The target, an HTH deoR-type domain-containing protein from Leptotrichia: MKNLNYDFIKNLNNRESTIKAEIKKRKILEVQIQKIMEFFETNDELTRSELEKLLNIKESRARDLLRYLVKNDMLQKIGATRNIRYIKTVGKNQSQKPSEK

The starting binder, a nanobody (VHH): QVQLVESGGGLVRTGGSLRLSCAASGSIPILRNMKWYRQAPGLQREWIATIIGERLVVYASSVEGRFTGSRENEETVYLYLNNLEPEDTAVYYCEVRDDSDNRSYWGQGTQVTVSS

Computed backbone of the complex, before any changes:
Amino acid sequence: MKNLNYDFIKNLNNRESTIKAEIKKRKILEVQIQKIMEFFETNDELTRSELEKLLNIKESRARDLLRYLVKNDMLQKIGATRNIRYIKTVGKNQSQKPSEK
Amino acid sequence: QVQLVESGGGLVRTGGSLRLSCAASGSIPILRNMKWYRQAPGLQREWIATIIGERLVVYASSVEGRFTGSRENEETVYLYLNNLEPEDTAVYYCEVRDDSDNRSYWGQGTQVTVSS
């Protein structure tokens, strides 16, 4: 009896902790994205190293954040190999032609 | 799990304005990112805006300055369409992506038609 109640309460605490962690993660992400968008008010392109400095974060975090922003359509990756940069998404796909991607 | 319903579309003249709504129901995560897309006949679906957290909205460059997104609460977001042009004619959709189950949930869309 007491062990069943303990397991139930433990599961509730784990769910509450998970929700709190998600809220914190989303609020941090909101602040980081806001700073990135402010950067684009005066800049046309962003590099990973510029993002590291802008947000005071390490390379791996900057890479993951840029990948997230591209996956979610907010940025587009341009360039190749050693000249990789990121721009704000324009919103039109090949503007003049119908296509399916 | 998540169900989305867009509304507020209609027929307006060039230069007109509309307010679109997206209402979510079901298992809604706290501060869920909610996105707006549109699709004109014969064209690919186009990302327009993402509402992030409580008040941040990120816009595609093509609509920035004319469209304004906002969040009313966890379940409802708006998209204000201003200075509408015939090229804005499309079905407008909202989308929620849940990274935990790697699924996208879409509404049925709401038609916006802009006449000359």

The site combined a charged helical face of the target, bearing Glu22, Arg26, Lys27 and Glu30, with a hydrophobic patch formed by Ile33, Met37 and Met74. It extended across Tyr68, Lys71, Asn72 and Asp73 to a stretch beginning at Lys88. The nanobody met it with both its CDR loops and its framework. Residues are numbered sequentially along each chain, without an antibody numbering scheme.

Nothing here was measured: all structures were predicted, and each outcome came from comparing the modelled interfaces.

## Trial 1: L31I and G53H

Predicted affinity fell when L31I in CDR1 was paired with G53H in CDR2. Leu31 had only grazed the target's Arg26, and Gly53 its Glu30. The variant could not be placed reliably on the target, so there were no new contacts to explain the loss. The starting design stayed.

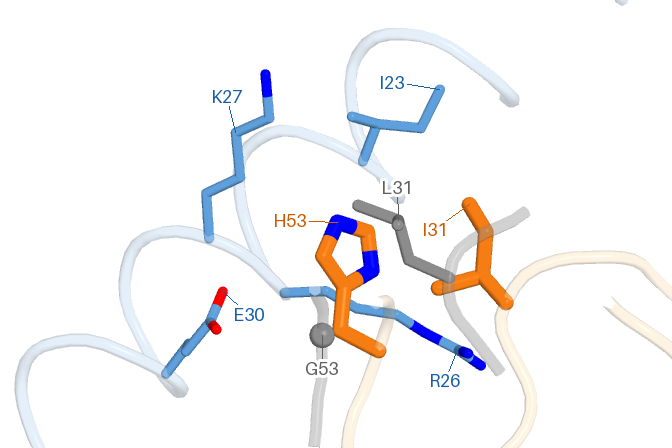
L31I and G53H near target Ile23, Arg26, Lys27 and Glu30, with old side chains gray, new ones orange and target residues blue. These views use one predicted model apiece and draw its polar contacts as dashes; the text follows the consensus of the predictions, so the two can differ.

## Trial 2: I28F and D101T

I28F in CDR1 and D101T in CDR3 left predicted affinity about level, and neither was kept. Both positions lacked a consistent contact with the target before and after, which probably explains why their chemistry mattered so little.

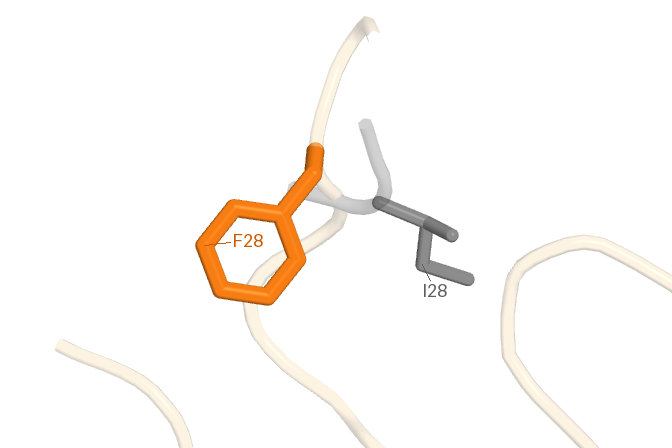
I28F, with no target residue near enough to be drawn.

## Trial 3: R32Y and L56Y

With R32Y in CDR1 and L56Y in CDR2, predicted affinity dropped, and the pair was discarded. Arg32 had only brushed the target's Arg26, but Leu56 had nestled against its Glu30, Ile33 and Gln34. A tyrosine ring may have been too bulky there, although the variant gave no dependable pose to check this against.

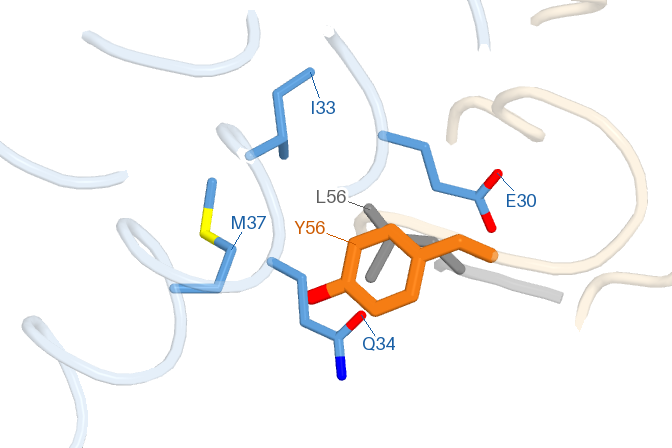
L56Y beside target Glu30, Ile33, Gln34 and Met37.

## Trial 4: I52V

The single CDR2 change I52V raised predicted affinity, giving a new best design so far. Ile52 had rested against the target's Glu30, Ile33 and Met74. Valine, one carbon smaller, kept the contacts with Glu30 and Met74.

Elsewhere, binder Thr50 settled against target Met74 and binder Asp99 formed a salt bridge with target Arg26, which lost its backbone hydrogen bond with binder Ile30. The smaller side chain may have let the surrounding loops sit more comfortably.

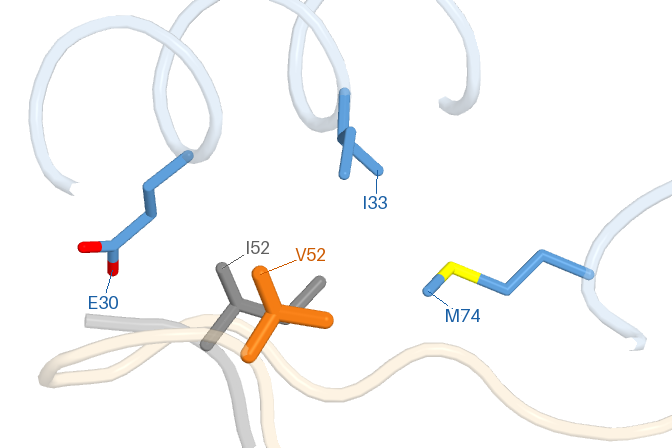
I52V with target Glu30, Ile33 and Met74.

## Trial 5: D99E and N102D

Two CDR3 changes, D99E and N102D, lifted predicted affinity and were carried forward. Asp99 had paired with the target's Arg26 while lying close to its similarly charged Glu22. The longer glutamate kept the salt bridge, escaped that neighbour, and both leaned on and hydrogen-bonded to target Tyr68.

Asp102 formed a salt bridge with target Lys71, where asparagine had found no steady partner. Both changes plausibly improved the match of charges, but their shares could not be separated.

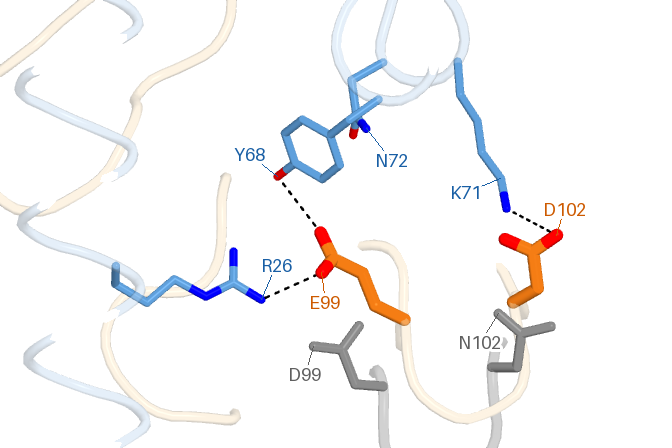
D99E and N102D with target Arg26, Tyr68, Lys71 and Asn72.

## Trial 6: N33V and R55S

N33V in CDR1 and R55S in CDR2 lowered predicted affinity and were set aside. Asn33 had hydrogen-bonded to target Tyr68, which a valine side chain cannot do, and Val33 only skimmed the surface. Ser55 kept the backbone hydrogen bond with target Glu30 and added another hydrogen bond to it. The contacts therefore pointed to position 33, though removing a positive charge near that glutamate may also have hurt.

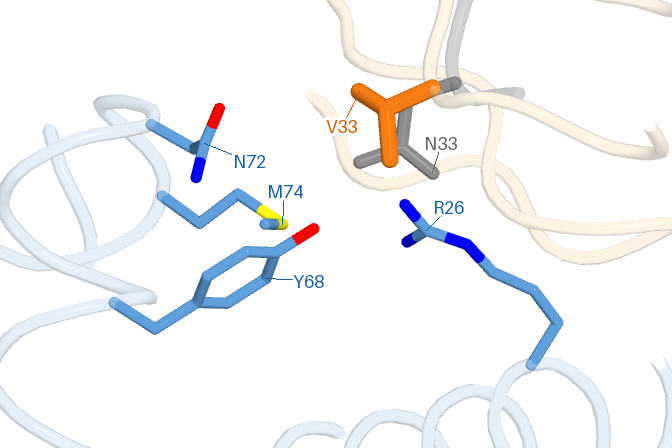
N33V among target Arg26, Tyr68, Asn72 and Met74.

## Trial 7: K35D and R55Y

Predicted affinity fell steeply with K35D in CDR1 and R55Y in CDR2, so neither was retained. Lys35 had formed a salt bridge with target Asp73, and Arg55 a backbone hydrogen bond with target Glu30. No trustworthy pose emerged for the variant. One reasonable guess is that Asp35 replaced an attraction with repulsion between two acids.

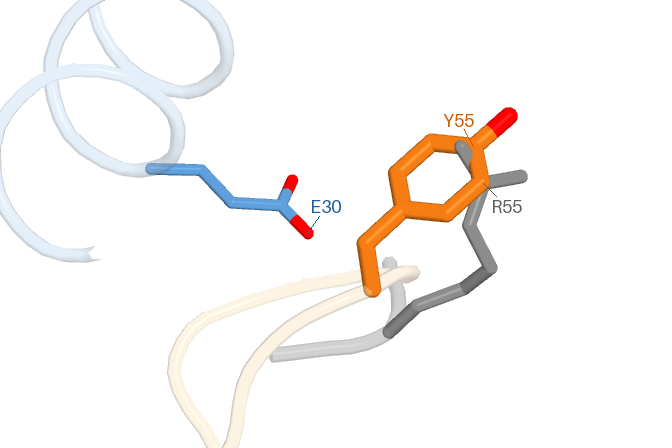
R55Y near target Glu30, with the variant laid onto the earlier design's pose.

## Trial 8: L31E and T50M

Combining L31E with the CDR2 change T50M reduced predicted affinity, and the best design so far stood. Leu31 had been lying against target Arg26, whereas Glu31 put a negative charge near target Glu22.

Met50 made fuller contact with the target's Asn72 and Met74 than threonine had, but binder Val52 lost its hold on that methionine. The binder's Lys35 and Glu99 also lost their salt bridges. New polar contacts elsewhere apparently did not make up for this.

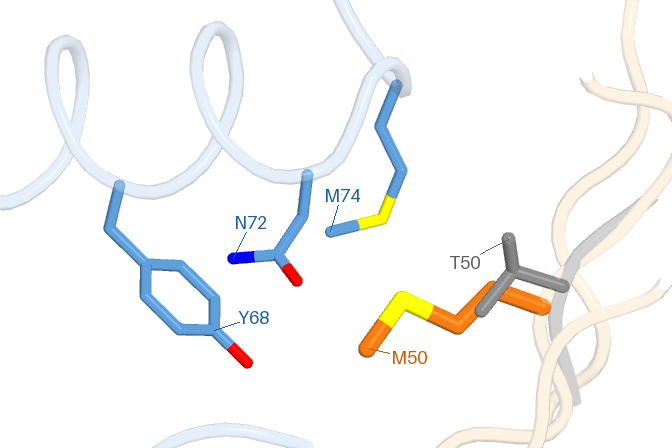
T50M beside target Tyr68, Asn72 and Met74.

## Trial 9: I30M and K35H

I30M and K35H, both in CDR1, increased predicted affinity and joined the best design so far. Met30 stayed against target Ile23 but gave up isoleucine's contact with target Ile19. His35 rested on target Asn72, replacing lysine's salt bridge to target Asp73.

Those swaps alone did not obviously explain a gain. The benefit may have come through neighbours, since binder Leu31 now reached target Lys27 and binder Thr50 regained target Met74. Binder Arg97 also no longer sat close to the like charge of target Lys71.

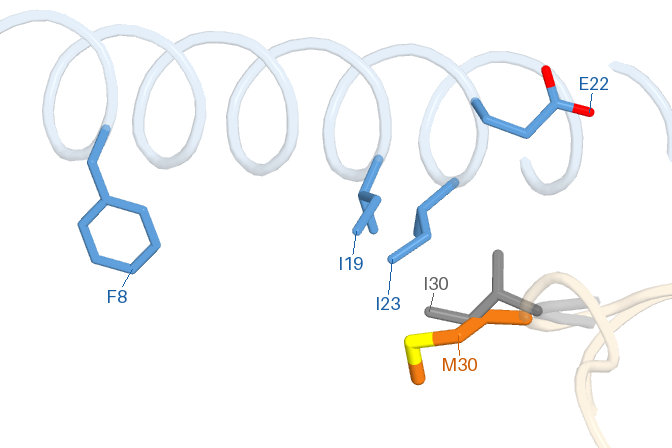
I30M with target Phe8, Ile19, Glu22 and Ile23.

## Trial 10: M30Y and L56T

Predicted affinity held roughly steady after M30Y and L56T, which were not adopted. Tyr30 touched the target's Ile19 as well as its Ile23. Thr56 lost leucine's contact with target Ile33, but stayed against the target's Glu30 and Gln34 and added hydrogen bonds to both. Either both positions tolerated these side chains, or a gain at one offset a loss at the other.

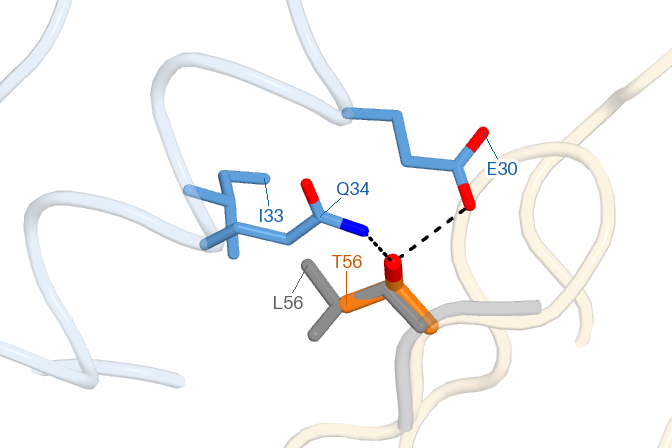
L56T next to target Glu30, Ile33 and Gln34.

## Trial 11: L31I and N33S

L31I with N33S brought a large fall in predicted affinity and was rejected. Leu31 had lain along the target's Arg26 and Lys27, but isoleucine, which branches closer to the backbone, scarcely reached Arg26. Serine, shorter than asparagine, lost the hydrogen bond to target Tyr68.

Binder Glu99 also lost its salt bridge to target Arg26 and its hydrogen bond to Tyr68. This suggested that CDR1 helped hold CDR3 in position.

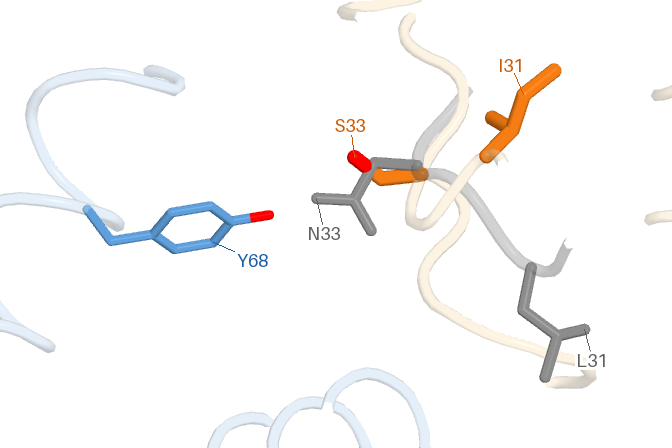
L31I and N33S near target Tyr68, with the old binder laid onto the new pose.

## Trial 12: T50I and G53N

The CDR2 pair T50I and G53N sent predicted affinity down and went no further. Ile50 touched target Met74 as threonine had, and Asn53 gained close contact and a hydrogen bond with target Glu30. However, binder Val52 lost target Met74, binder Leu31 lost target Lys27, and binder Glu54 lost its backbone hydrogen bond with Glu30. The added bulk seemed to buy new contacts at the expense of existing ones.

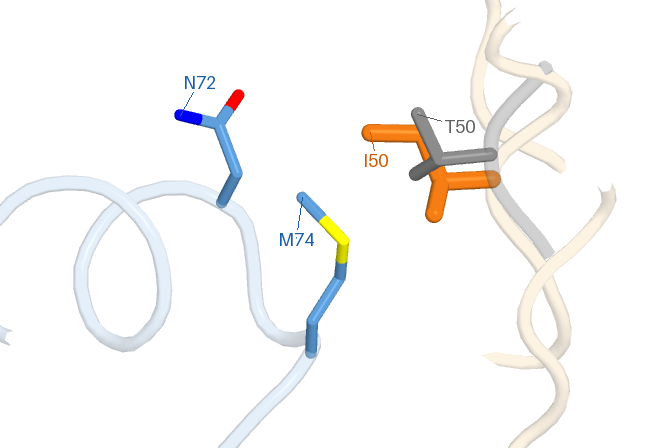
T50I with target Asn72 and Met74.

## Trial 13: E99D and D102N

E99D and D102N restored the starting CDR3, and predicted affinity declined. Asp99 still paired with target Arg26, but it lost target Tyr68 and again sat near target Glu22. Asn102 offered target Lys71 a hydrogen bond in place of a salt bridge. This agreed with trial 5, and the binder kept Glu99 and Asp102.

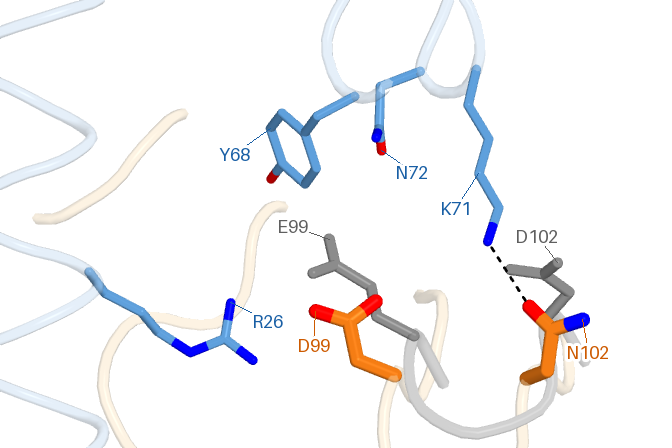
E99D and D102N with target Arg26, Tyr68, Lys71 and Asn72.

## Trial 14: G53Y and Y59I

Predicted affinity went down with G53Y and Y59I in CDR2, and both were dropped. Position 59 made only glancing contact either way. Tyr53 spread across the target's Arg26, Leu29 and Glu30 and hydrogen-bonded to its Tyr68. Meanwhile, binder Leu31 lost its snug fit against the target's Arg26 and Lys27, and binder Arg32 lost a salt bridge to target Glu22.

Histidine, asparagine and tyrosine at position 53 had each accompanied a fall. Glycine may have been leaving room for its neighbours, though it was never changed alone.

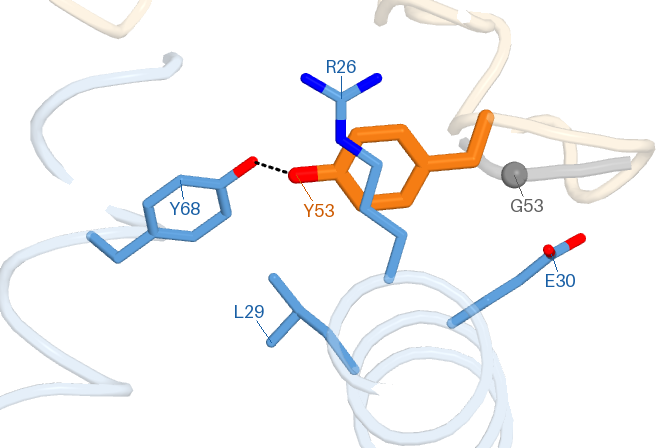
G53Y among target Arg26, Leu29, Glu30 and Tyr68.

## Trial 15: H35K and V52I

H35K and V52I brought back two starting residues and cut predicted affinity sharply, so His35 and Val52 stayed. Lys35 hydrogen-bonded to target Asn72, and Ile52 touched the same target residues that valine by then did: Glu30, Ile33 and Met74.

These local contacts hardly explained so large a fall. A shift in the overall fit seemed likelier, because binder Leu31 came away from the target's Arg26 and Lys27, binder Arg32 lost target Glu22, and binder Arg97 was again close to target Lys71.

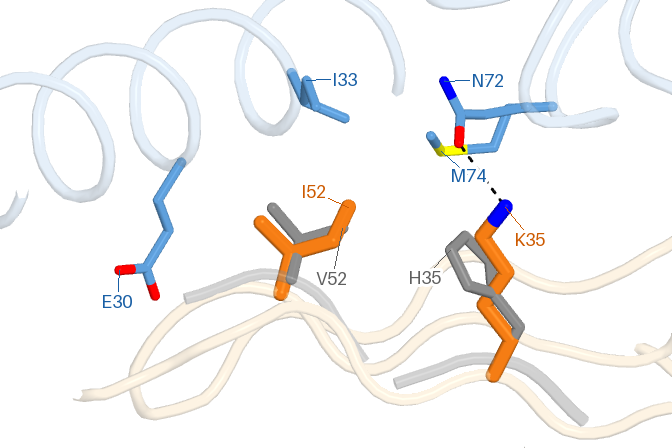
V52I and H35K with target Glu30, Ile33, Asn72 and Met74.

## Trial 16: N33M and E99W

With N33M and E99W, predicted affinity plunged, and neither change survived. Met33 traded the hydrogen bond to target Tyr68 for nonpolar contact with the target's Leu29, Tyr68 and Met74. Trp99 merely brushed target Glu22, giving up glutamate's bonds to the target's Arg26 and Tyr68. Binder Arg32 lost its contacts too. Hydrophobic bulk appeared to be a poor substitute for this polar network.

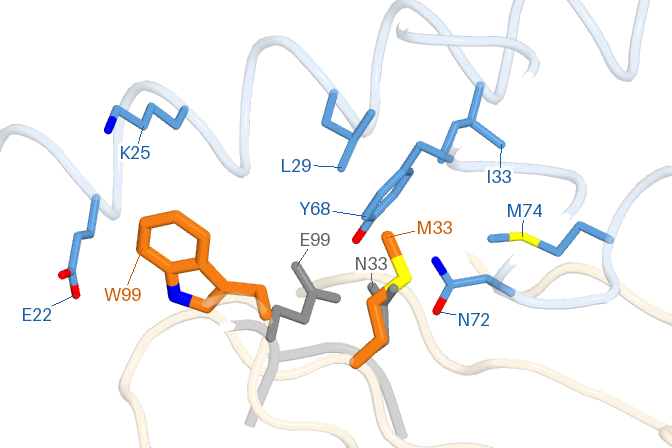
N33M and E99W with target residues including Glu22, Leu29, Tyr68 and Met74.

## Trial 17: R32N and D102G

R32N and D102G weakened predicted affinity and were not kept. Arg32 had formed a salt bridge with target Glu22 while lying against target Arg26, despite sharing its charge. Asn32 retained only a faint touch on Arg26, and Gly102 lost the salt bridge to target Lys71. Each change removed a charge pair, so either could have contributed.

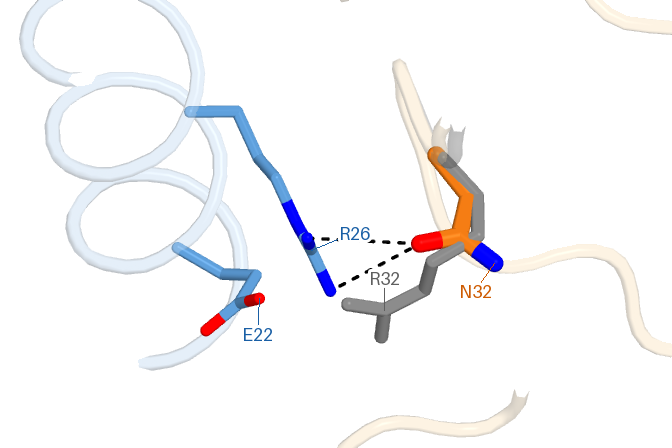
R32N near target Glu22 and Arg26.

## The final design

The overall best design came from trial 9 and carried I30M, K35H, I52V, D99E and N102D. Its predicted affinity was far above that of the starting nanobody, and its interface was modelled with confidence.

Its sequence: QVQLVESGGGLVRTGGSLRLSCAASGSIPMLRNMHWYRQAPGLQREWIATIVGERLVVYASSVEGRFTGSRENEETVYLYLNNLEPEDTAVYYCEVRDESDDRSYWGQGTQVTVSS

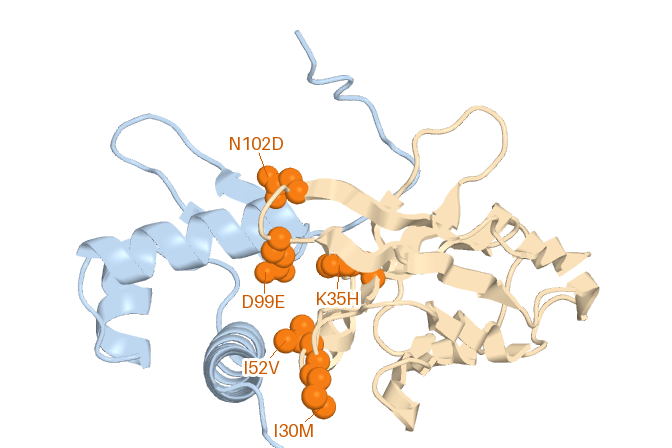
The whole final complex, with the target pale blue, the binder pale orange and side chains that differ from the start as orange spheres.

## What this target wants from a binder

The predictions favored matched charges and hydrogen bonds on the target's polar face. Binder Arg32 paired with target Glu22, Glu99 with target Arg26, and Asp102 with target Lys71, while the binder's Asn33 and Glu99 both bonded to target Tyr68. Position 99 appeared to need glutamate's length as well as its charge.

At the hydrophobic patch they favored modest side chains: the binder's Thr50, Val52 and Leu56, alongside the untested Val58. Only valine over isoleucine at 52 was shown by a lone change, and the other preferences were inferred from pairs. In CDR1, the favored residues were Leu31 along the target's Arg26 and Lys27, His35 against its Asn72, and a hydrophobic side chain at 30 against its Ile23. Tyr30 and Thr56 were tolerated together in the binder.

The framework carried much of the remaining interface, with Tyr37 and Trp47 at target Asp73, Ser61 and Ser62 along the target backbone around Val90, and Glu64 paired with target Lys88. These positions were never varied.

The predictions argued against adding a side chain at binder position 53, enlarging 50 or 52, putting an acid at 31 or 35, or making 33 and 99 hydrophobic. Extra contact at one position repeatedly came with lower predicted affinity when its neighbours lost theirs.